# A helical minibinder against a Shewanella acetyltransferase

The target was an acetyltransferase from Shewanella, or possibly one domain of it. The site lay toward the end of its chain, where helices, neighboring strands and loops formed a continuous surface. The binder, 68 residues long, faced it with two helices.

Target sequence: MDISVVESFETTGLASSQDVRDALSSLLIDSVDSGASVGFVTPFSHADAMAYWDGVEADINSGMRKLILACDGDEILGCVQLSTTDKRNGLHRGEVEKLMVRTSARGKGIAKKLMLKLEGLALELDRTLIVLDTRKGDVASTLYINLGYSFAGEIPNFALSSSGEYEATVLFYKEL

Starting binder: MTELEKDFFAELEEYEELFESTLKKIEESKGDPEAFKFYTEALPVLVKSFEEYLAEYEKKLAEEEAAQ

In silico complex, binder last:
């Protein structure tokens, strides 16, 4: 299993950029269908996932986002994104987004490896304050606690769940 | 050990680390009521996660026995 930073969808080591988008879309659909709080609700189509990744590709090309993949050969097992701003008062900050691990690959420490790679990349980019939020009550909080992130508060009614209820988000930060 | 058993013990070590770090944060946050409440409430979430993992492991064992 290999952890790598995506410089472009053409350079991921997969056969084509279309194959990358298809594999990433499969991962995102798996996450949404399993009930992960990644910003989407069911029903969630392949076309919806492709549109999302087109937007991510644009942000990578602009330099405002980094994508990190966990791969086993041609299979993408998980990913995480580091979002950054070019505003002069925020050049020290990065945000973690869309940490996902394929349901069939959970329980193998992949999420932790992705986060450690992200933190190393953030340091290379001089982003020494990392922030994130996650759904209140999600087990992901215990991963972030284990990685040394600190609780900063919660915001009620932050996101709509698949059941139609609003759910709180929890804010974390870590100084690298 | 089988590959399934190796995975099981590796996962037990990961849960041990998660429990230890959560318990440490509960202790460290005793002077901060909001943080203490948050960390204390994270513990049952982790217990539930572990219970779900054990159920999945048991299912995989049964599938291996049925495939003999």
């Amino acid at each position: 299993m290999d952890i790598s930073v995506v410089e472009s969808f053409e350079t991921t080591g997969l056969a084509s950029s279309q194959d990358v988008r298809d594999a990433l879309s499969s991962l995102l659909i798996d996450s949404v269908d399993s009930g992960a709080s990644v910003g989407f609700v069911t029903p969630f189509s392949h076309a919806d996932a492709m549109a999302y990744w087109d937007g991510v590709e644009a942000d990578i090309n602009s330099g405002m986002r980094k994508l990190i993949l966990a791969c086993d050969g041609d299979e993408i097992l998980g990913c995480v994104q580091l979002s950054t701003t070019d505003k002069r008062n925020g050049l020290h900050r990065g945000e973690v987004e869309k940490l996902m691990v394929r349901t069939s690959a959970r329980g193998k420490g992949i999420a932790k490896k992705l986060m450690l790679k992200l933190e190393g990349l953030a340091l290379e980019l001089d982003r020494t304050l990392i922030v994130l939020d996650t759904r209140k009550g999600d087990v992901a909080s215990t991963l972030y606690i284990n990685l040394g992130y600190s609780f900063a508060g919660e915001i009620p009614n932050f996101a709509l769940s698949s059941s139609g209820e609003y759910e709180a988000t929890v804010l974390f930060y870590k100084e690298l | 050990m089988t590959e399934l058993e190796k995975d099981f013990f590796a996962e037990l070590e990961e849960y041990e680390e998660l429990f230890e770090s959560t318990l440490k944060k509960i202790e460290e946050s005793k002077g901060d009521p909001e943080a203490f409440k948050f960390y204390t409430e994270a513990l049952p979430v982790l217990v539930k996660s572990f219970e779900e993992y054990l159920a999945e492991y048991e299912k995989k064992l049964a599938e291996e026995e049925a495939a003999q």

All structures and changes in binding here were computed, and none was measured. Each candidate was made from the best design so far, the current lead, and compared with it. Mutations were always in the binder, and residues numbered above 100 belong to the target.

## The strand face and the neighboring helix

We began on binder helix 2 with F38Y, and predicted affinity fell. F38 had rested against the target's F151, V170 and F172. Tyrosine kept those neighbors and added a hydrogen bond to S141, but that bond may not have repaid the cost of taking a hydroxyl out of water.

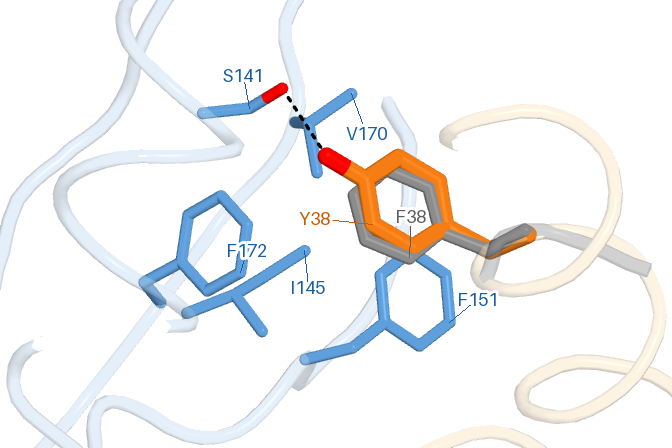
F38Y beside target S141, F151, V170 and F172, with the old side chain gray, the new one orange and target residues blue. Dashes in these pictures mark polar contacts in a single prediction; the description keeps to bonds found in a majority of the models.

With E17D+F38T, the modelled interface deteriorated sharply, and the binder could not be placed reliably. E17, on helix 1, had formed a salt bridge with target K112. Aspartate has less reach and threonine covers far less than a phenyl ring, so either could have been responsible.

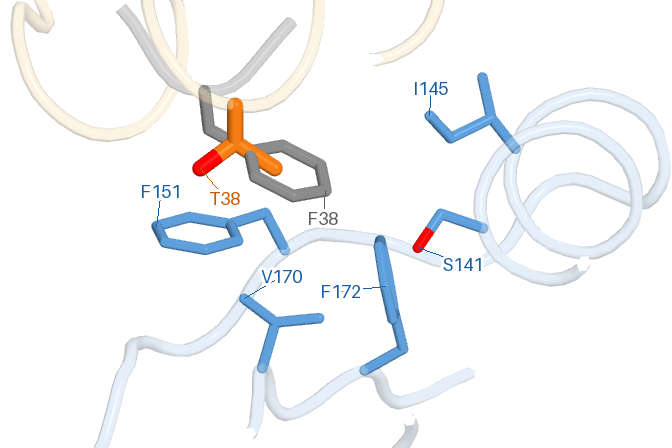
F38T with target I145, F151, V170 and F172.

Next came S21A+K25R, on helix 1, and predicted affinity rose. Alanine gave up serine's hydrogen bond to target N146 but nestled against I145 and N146, while E17 lost its bond to the N146 backbone. Arginine kept lysine's contact with I145 and added hydrogen bonds to S150 and the backbone of G148 and Y149. Those bonds plausibly helped, though the mutations were not separated. The pair became the current lead.

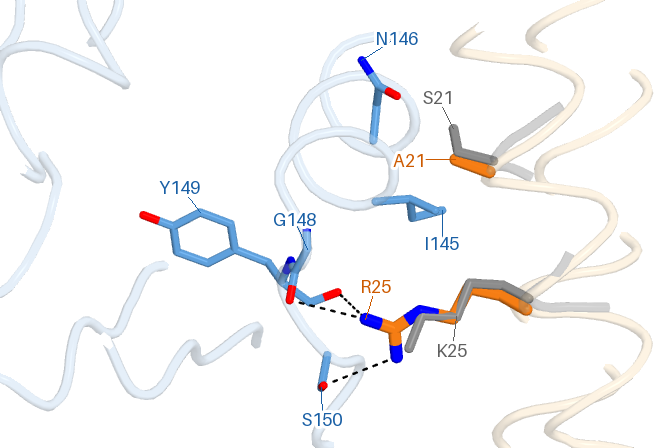
S21A+K25R with target I145, N146, G148, Y149 and S150.

E34S+Y39L was far less likely to bind, by the model, and had no dependable placement. Both original residues had touched target F151, and Y39 had also contacted I145 and hydrogen-bonded to the F151 backbone. Leucine cannot make that bond, which may have mattered.

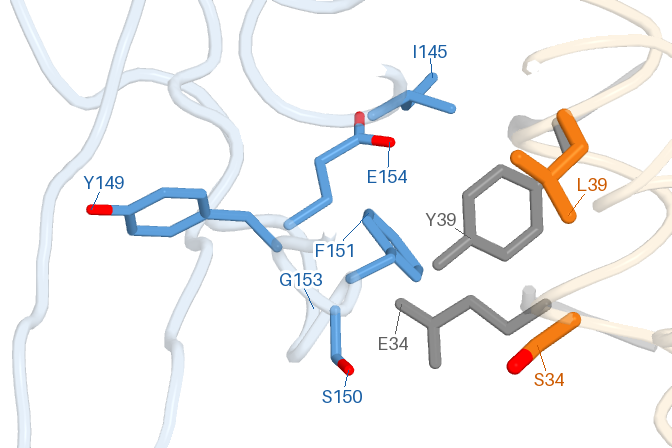
E34S+Y39L with target I145, S150 and F151.

The combination E11D+R25S+E34Q+E41D was computed to be unfavorable. Serine lost arginine's hydrogen bonds and only grazed target I145. D11 loosened the contact with G107, D41 lost a faint one with K136, and Q34 stayed against F151. The missing arginine was a reasonable suspect, but it was not tested alone.

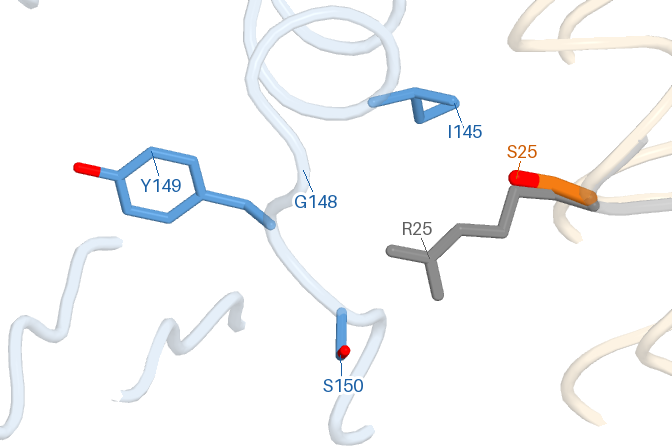
R25S with target I145, G148, Y149 and S150.

## The charged rim and the central contacts

On its own, E17Y made predicted affinity fall steeply. The salt bridge to target K112 disappeared, tyrosine merely brushed N146, and binder A21 lost its contact with N146. A neutral ring apparently could not replace a carboxylate facing a lysine.

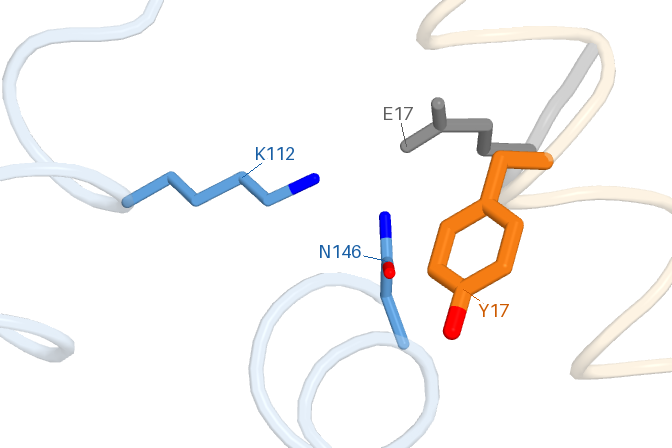
E17Y with target K112 and N146.

R25K+A35I+Y39W+L46T was computed to be strongly unfavorable, leaving the binding geometry uncertain. It changed the hydrogen-bonding groups of R25 and Y39, enlarged A35 beside target F151, and shortened L46, which had leaned on T142. The damage could not be assigned to any one mutation.

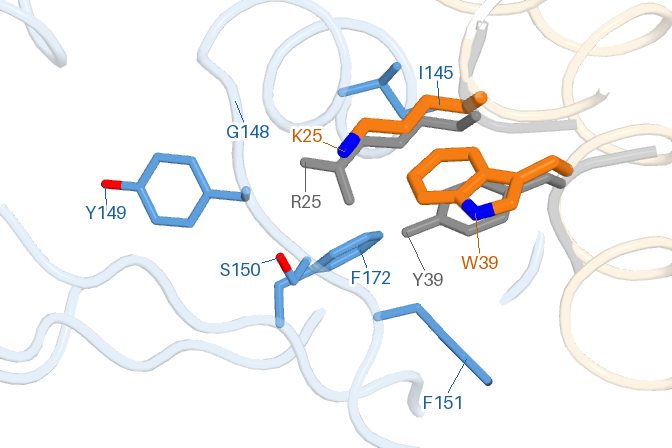
R25K+Y39W with target I145, G148, Y149, S150 and F151.

When we came to E41K, on helix 2, the modelled interface deteriorated greatly. Glutamate had only skimmed target K136, and lysine found no lasting partner. Binder K37 also ceased to sit near K136. Reversing a charge near that lysine may have brought repulsion, but the contacts did not explain so large a loss.

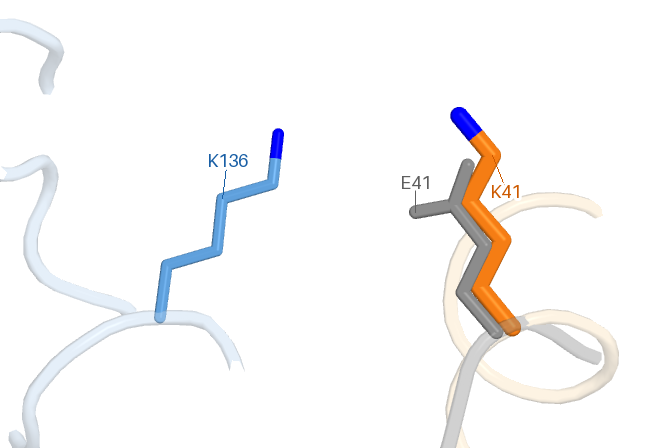
E41K with target K136.

E34Y+A35M+F38Y+E41M left the binder much less likely to bind, by the model, with no trustworthy arrangement on the target. It put larger side chains at three positions around target F151 and removed the acid near K136. Crowding was possible, and F38Y had already lowered predicted affinity alone.

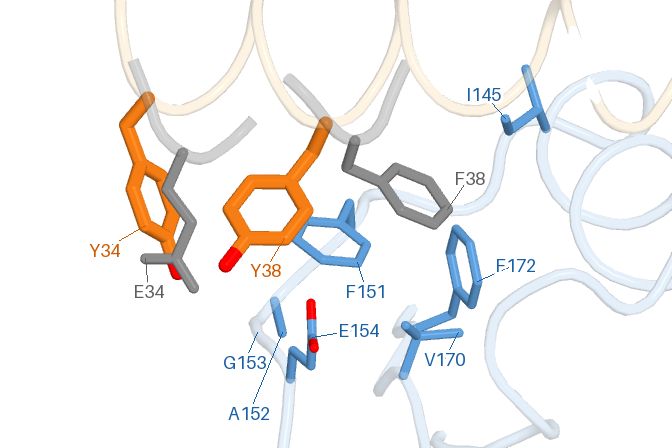
E34Y+F38Y with target F151, E154, V170 and F172.

After E34D, predicted affinity was essentially unchanged, and the current lead stayed. The shorter acid retained only a glancing contact with target F151, suggesting that glutamate's fuller contact contributed little.

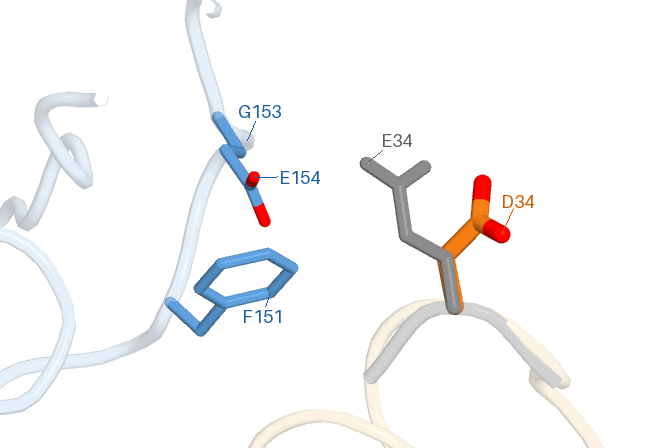
E34D with target F151, G153 and E154.

For A21Y+L46N, predicted affinity dropped a long way, and no convincing complex emerged. A21 had fitted against target I145 and N146, where a ring might lack room. Asparagine, meanwhile, put a polar amide where leucine had covered T142. Either could have upset the fit.

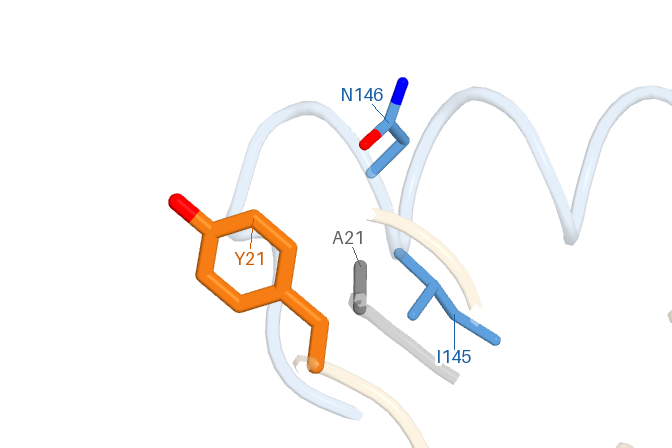
A21Y with target I145 and N146.

E17Q+F38K was also computed to be highly unfavorable, and the binder took up a different position. Q17 contacted target G107 and hydrogen-bonded to its backbone, in place of the K112 salt bridge. K38 left the hydrophobic patch for I145 and the backbone of G148 and Y149. These new contacts evidently did not make up for the old arrangement.

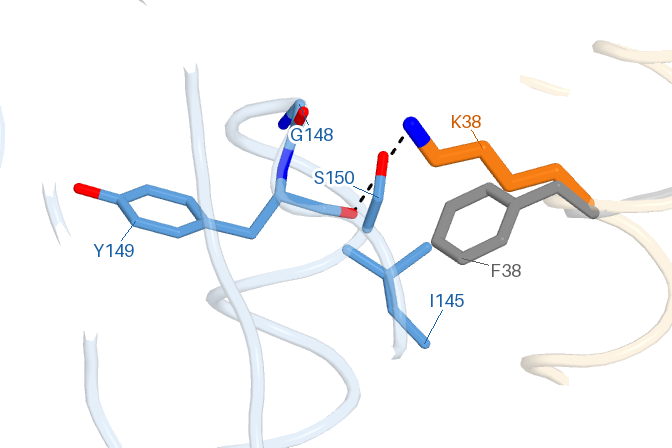
F38K with target I145, G148, Y149 and S150, the old binder overlaid on the new pose.

## The glycine loop and the flanking positions

With A10F+P44E+K59A+L61K, the modelled interface improved. Alanine had made no persistent contact, whereas F10 lay against the target's G107, K108 and G109 loop, where glycines can leave backbone accessible to a flat ring. The other three positions stayed clear of the target, although replacing a proline might have steadied helix 2. Credit could not be divided, and all four mutations entered the current lead.

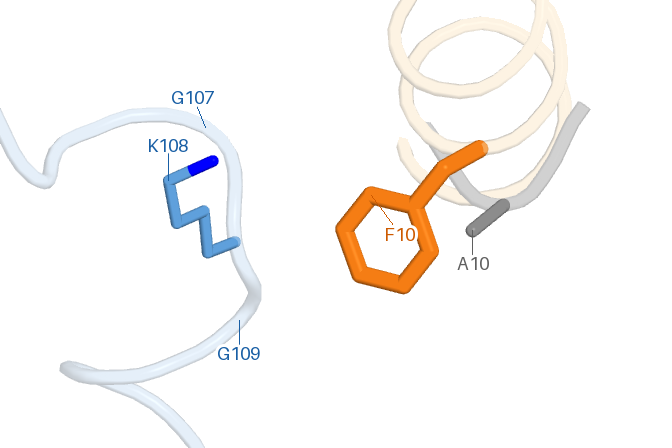
A10F with target G107, K108 and G109.

Then came E14L, and predicted affinity fell. Glutamate on helix 1 had made a marginal contact with target K112, and leucine made no stable contact at all. The acid may have supplied attraction even without a salt bridge.

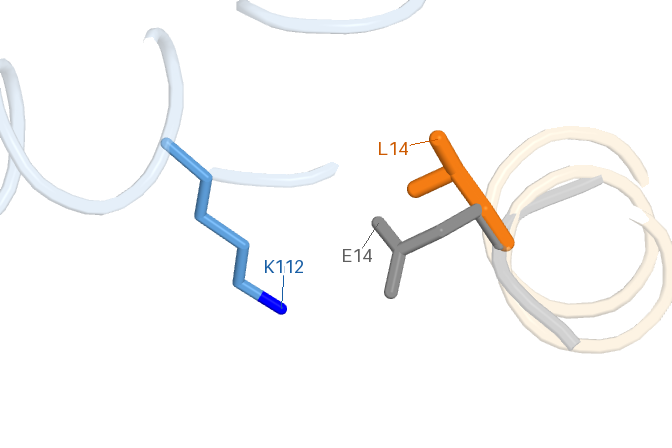
E14L with target K112.

E17R was far less likely to bind, by the model. The salt bridge gave way to a positive side chain close to the positive target K112. Trading attraction for repulsion was the natural reading, consistent with E17Y.

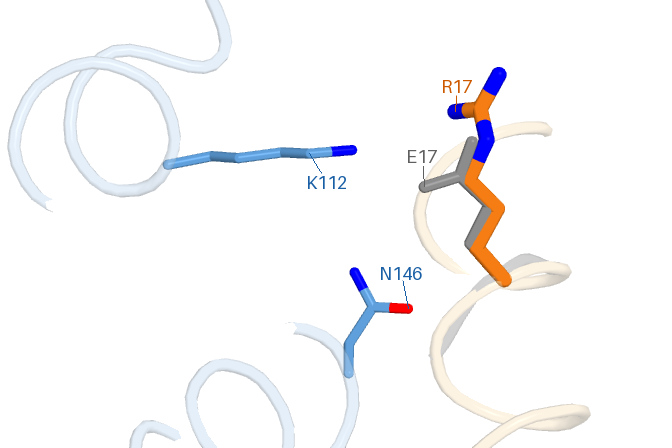
E17R with target K112 and N146.

The modelled interface deteriorated severely with E17Y+A35Y+F38W+A42L, and the binder's position was unresolved. E17Y removed the acid facing target K112 and had been costly alone. The others added bulk where F38 met its patch, A35 brushed F151, and A42 brushed T142 and I145. Their own effects remained unknown.

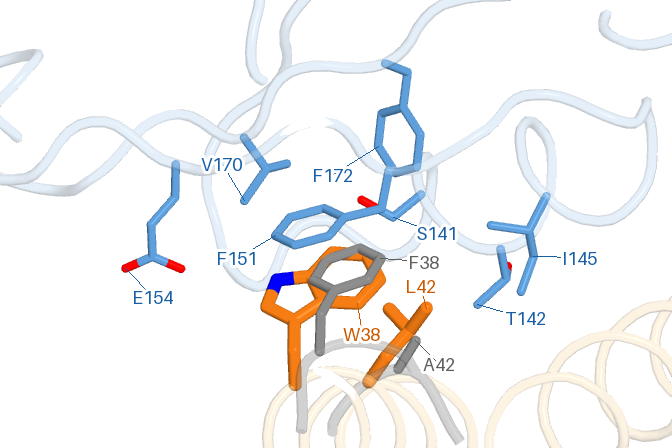
F38W+A42L with target T142, I145, F151, V170 and F172.

E11R was computed to be favorable and became the current lead. Arginine lay against target G107, just as glutamate had, while binder F10 lost its own contact with that glycine. The contacts offered no clear explanation for the gain.

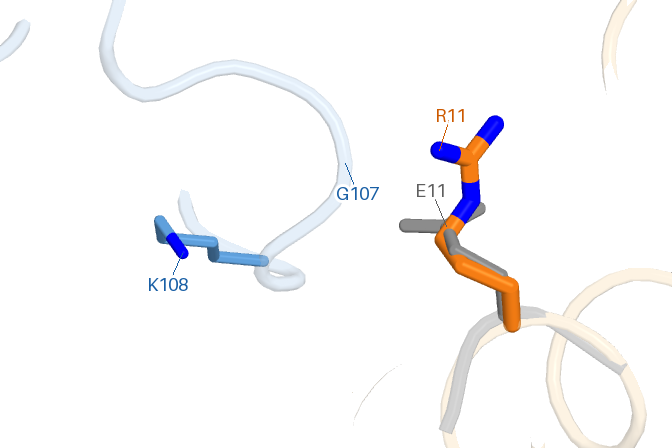
E11R with target G107 and K108.

With L46K, predicted affinity fell heavily. Lysine still touched target T142, and binder A35 settled closer to F151, but F10 lost G109, A21 lost N146 and V45 lost G137. A charge in this nonpolar contact may have shifted both helices.

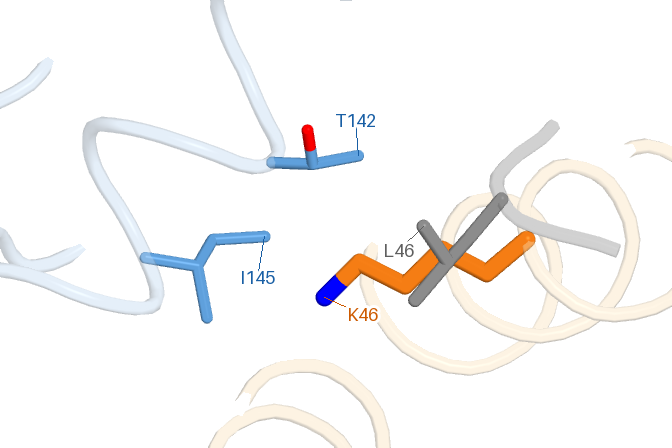
L46K with target T142 and I145.

## The whole interface

The best design overall carried A10F+E11R+S21A+K25R+P44E+K59A+L61K. It was far more likely to bind than the starting binder, by the model, and its interface was predicted with confidence.

Best design: MTELEKDFFFRLEEYEELFEATLKRIEESKGDPEAFKFYTEALEVLVKSFEEYLAEYEAKKAEEEAAQ

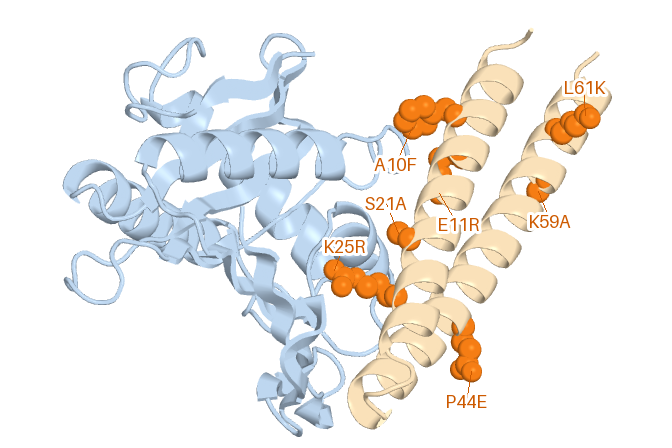
The whole complex, with the target pale blue, the binder pale orange and side chains that differ from the start as orange spheres.

So what did this target want? The predictions favored glutamate at binder position 17, facing target K112, and acids at 14 and 41, near K112 and K136. They favored phenylalanine over tyrosine at 38, against F151, V170 and F172, and leucine over lysine at 46, against T142. Binder L18 and V45 added hydrophobic contacts but were never varied.

Support for other positions came from combined mutations. It pointed to a small residue at 21 against I145 and N146, arginine at 25 reaching G148 through S150, tyrosine at 39 bonding to the F151 backbone, and a ring at 10 on the glycine loop. Arginine at 11 was favored on its own, for unclear reasons, and position 34 accepted either acid.

The predictions argued against removing or reversing the charges that faced the target's lysines, against polar groups at 38 and 46, and, less certainly, against extra bulk at 21 or around F151.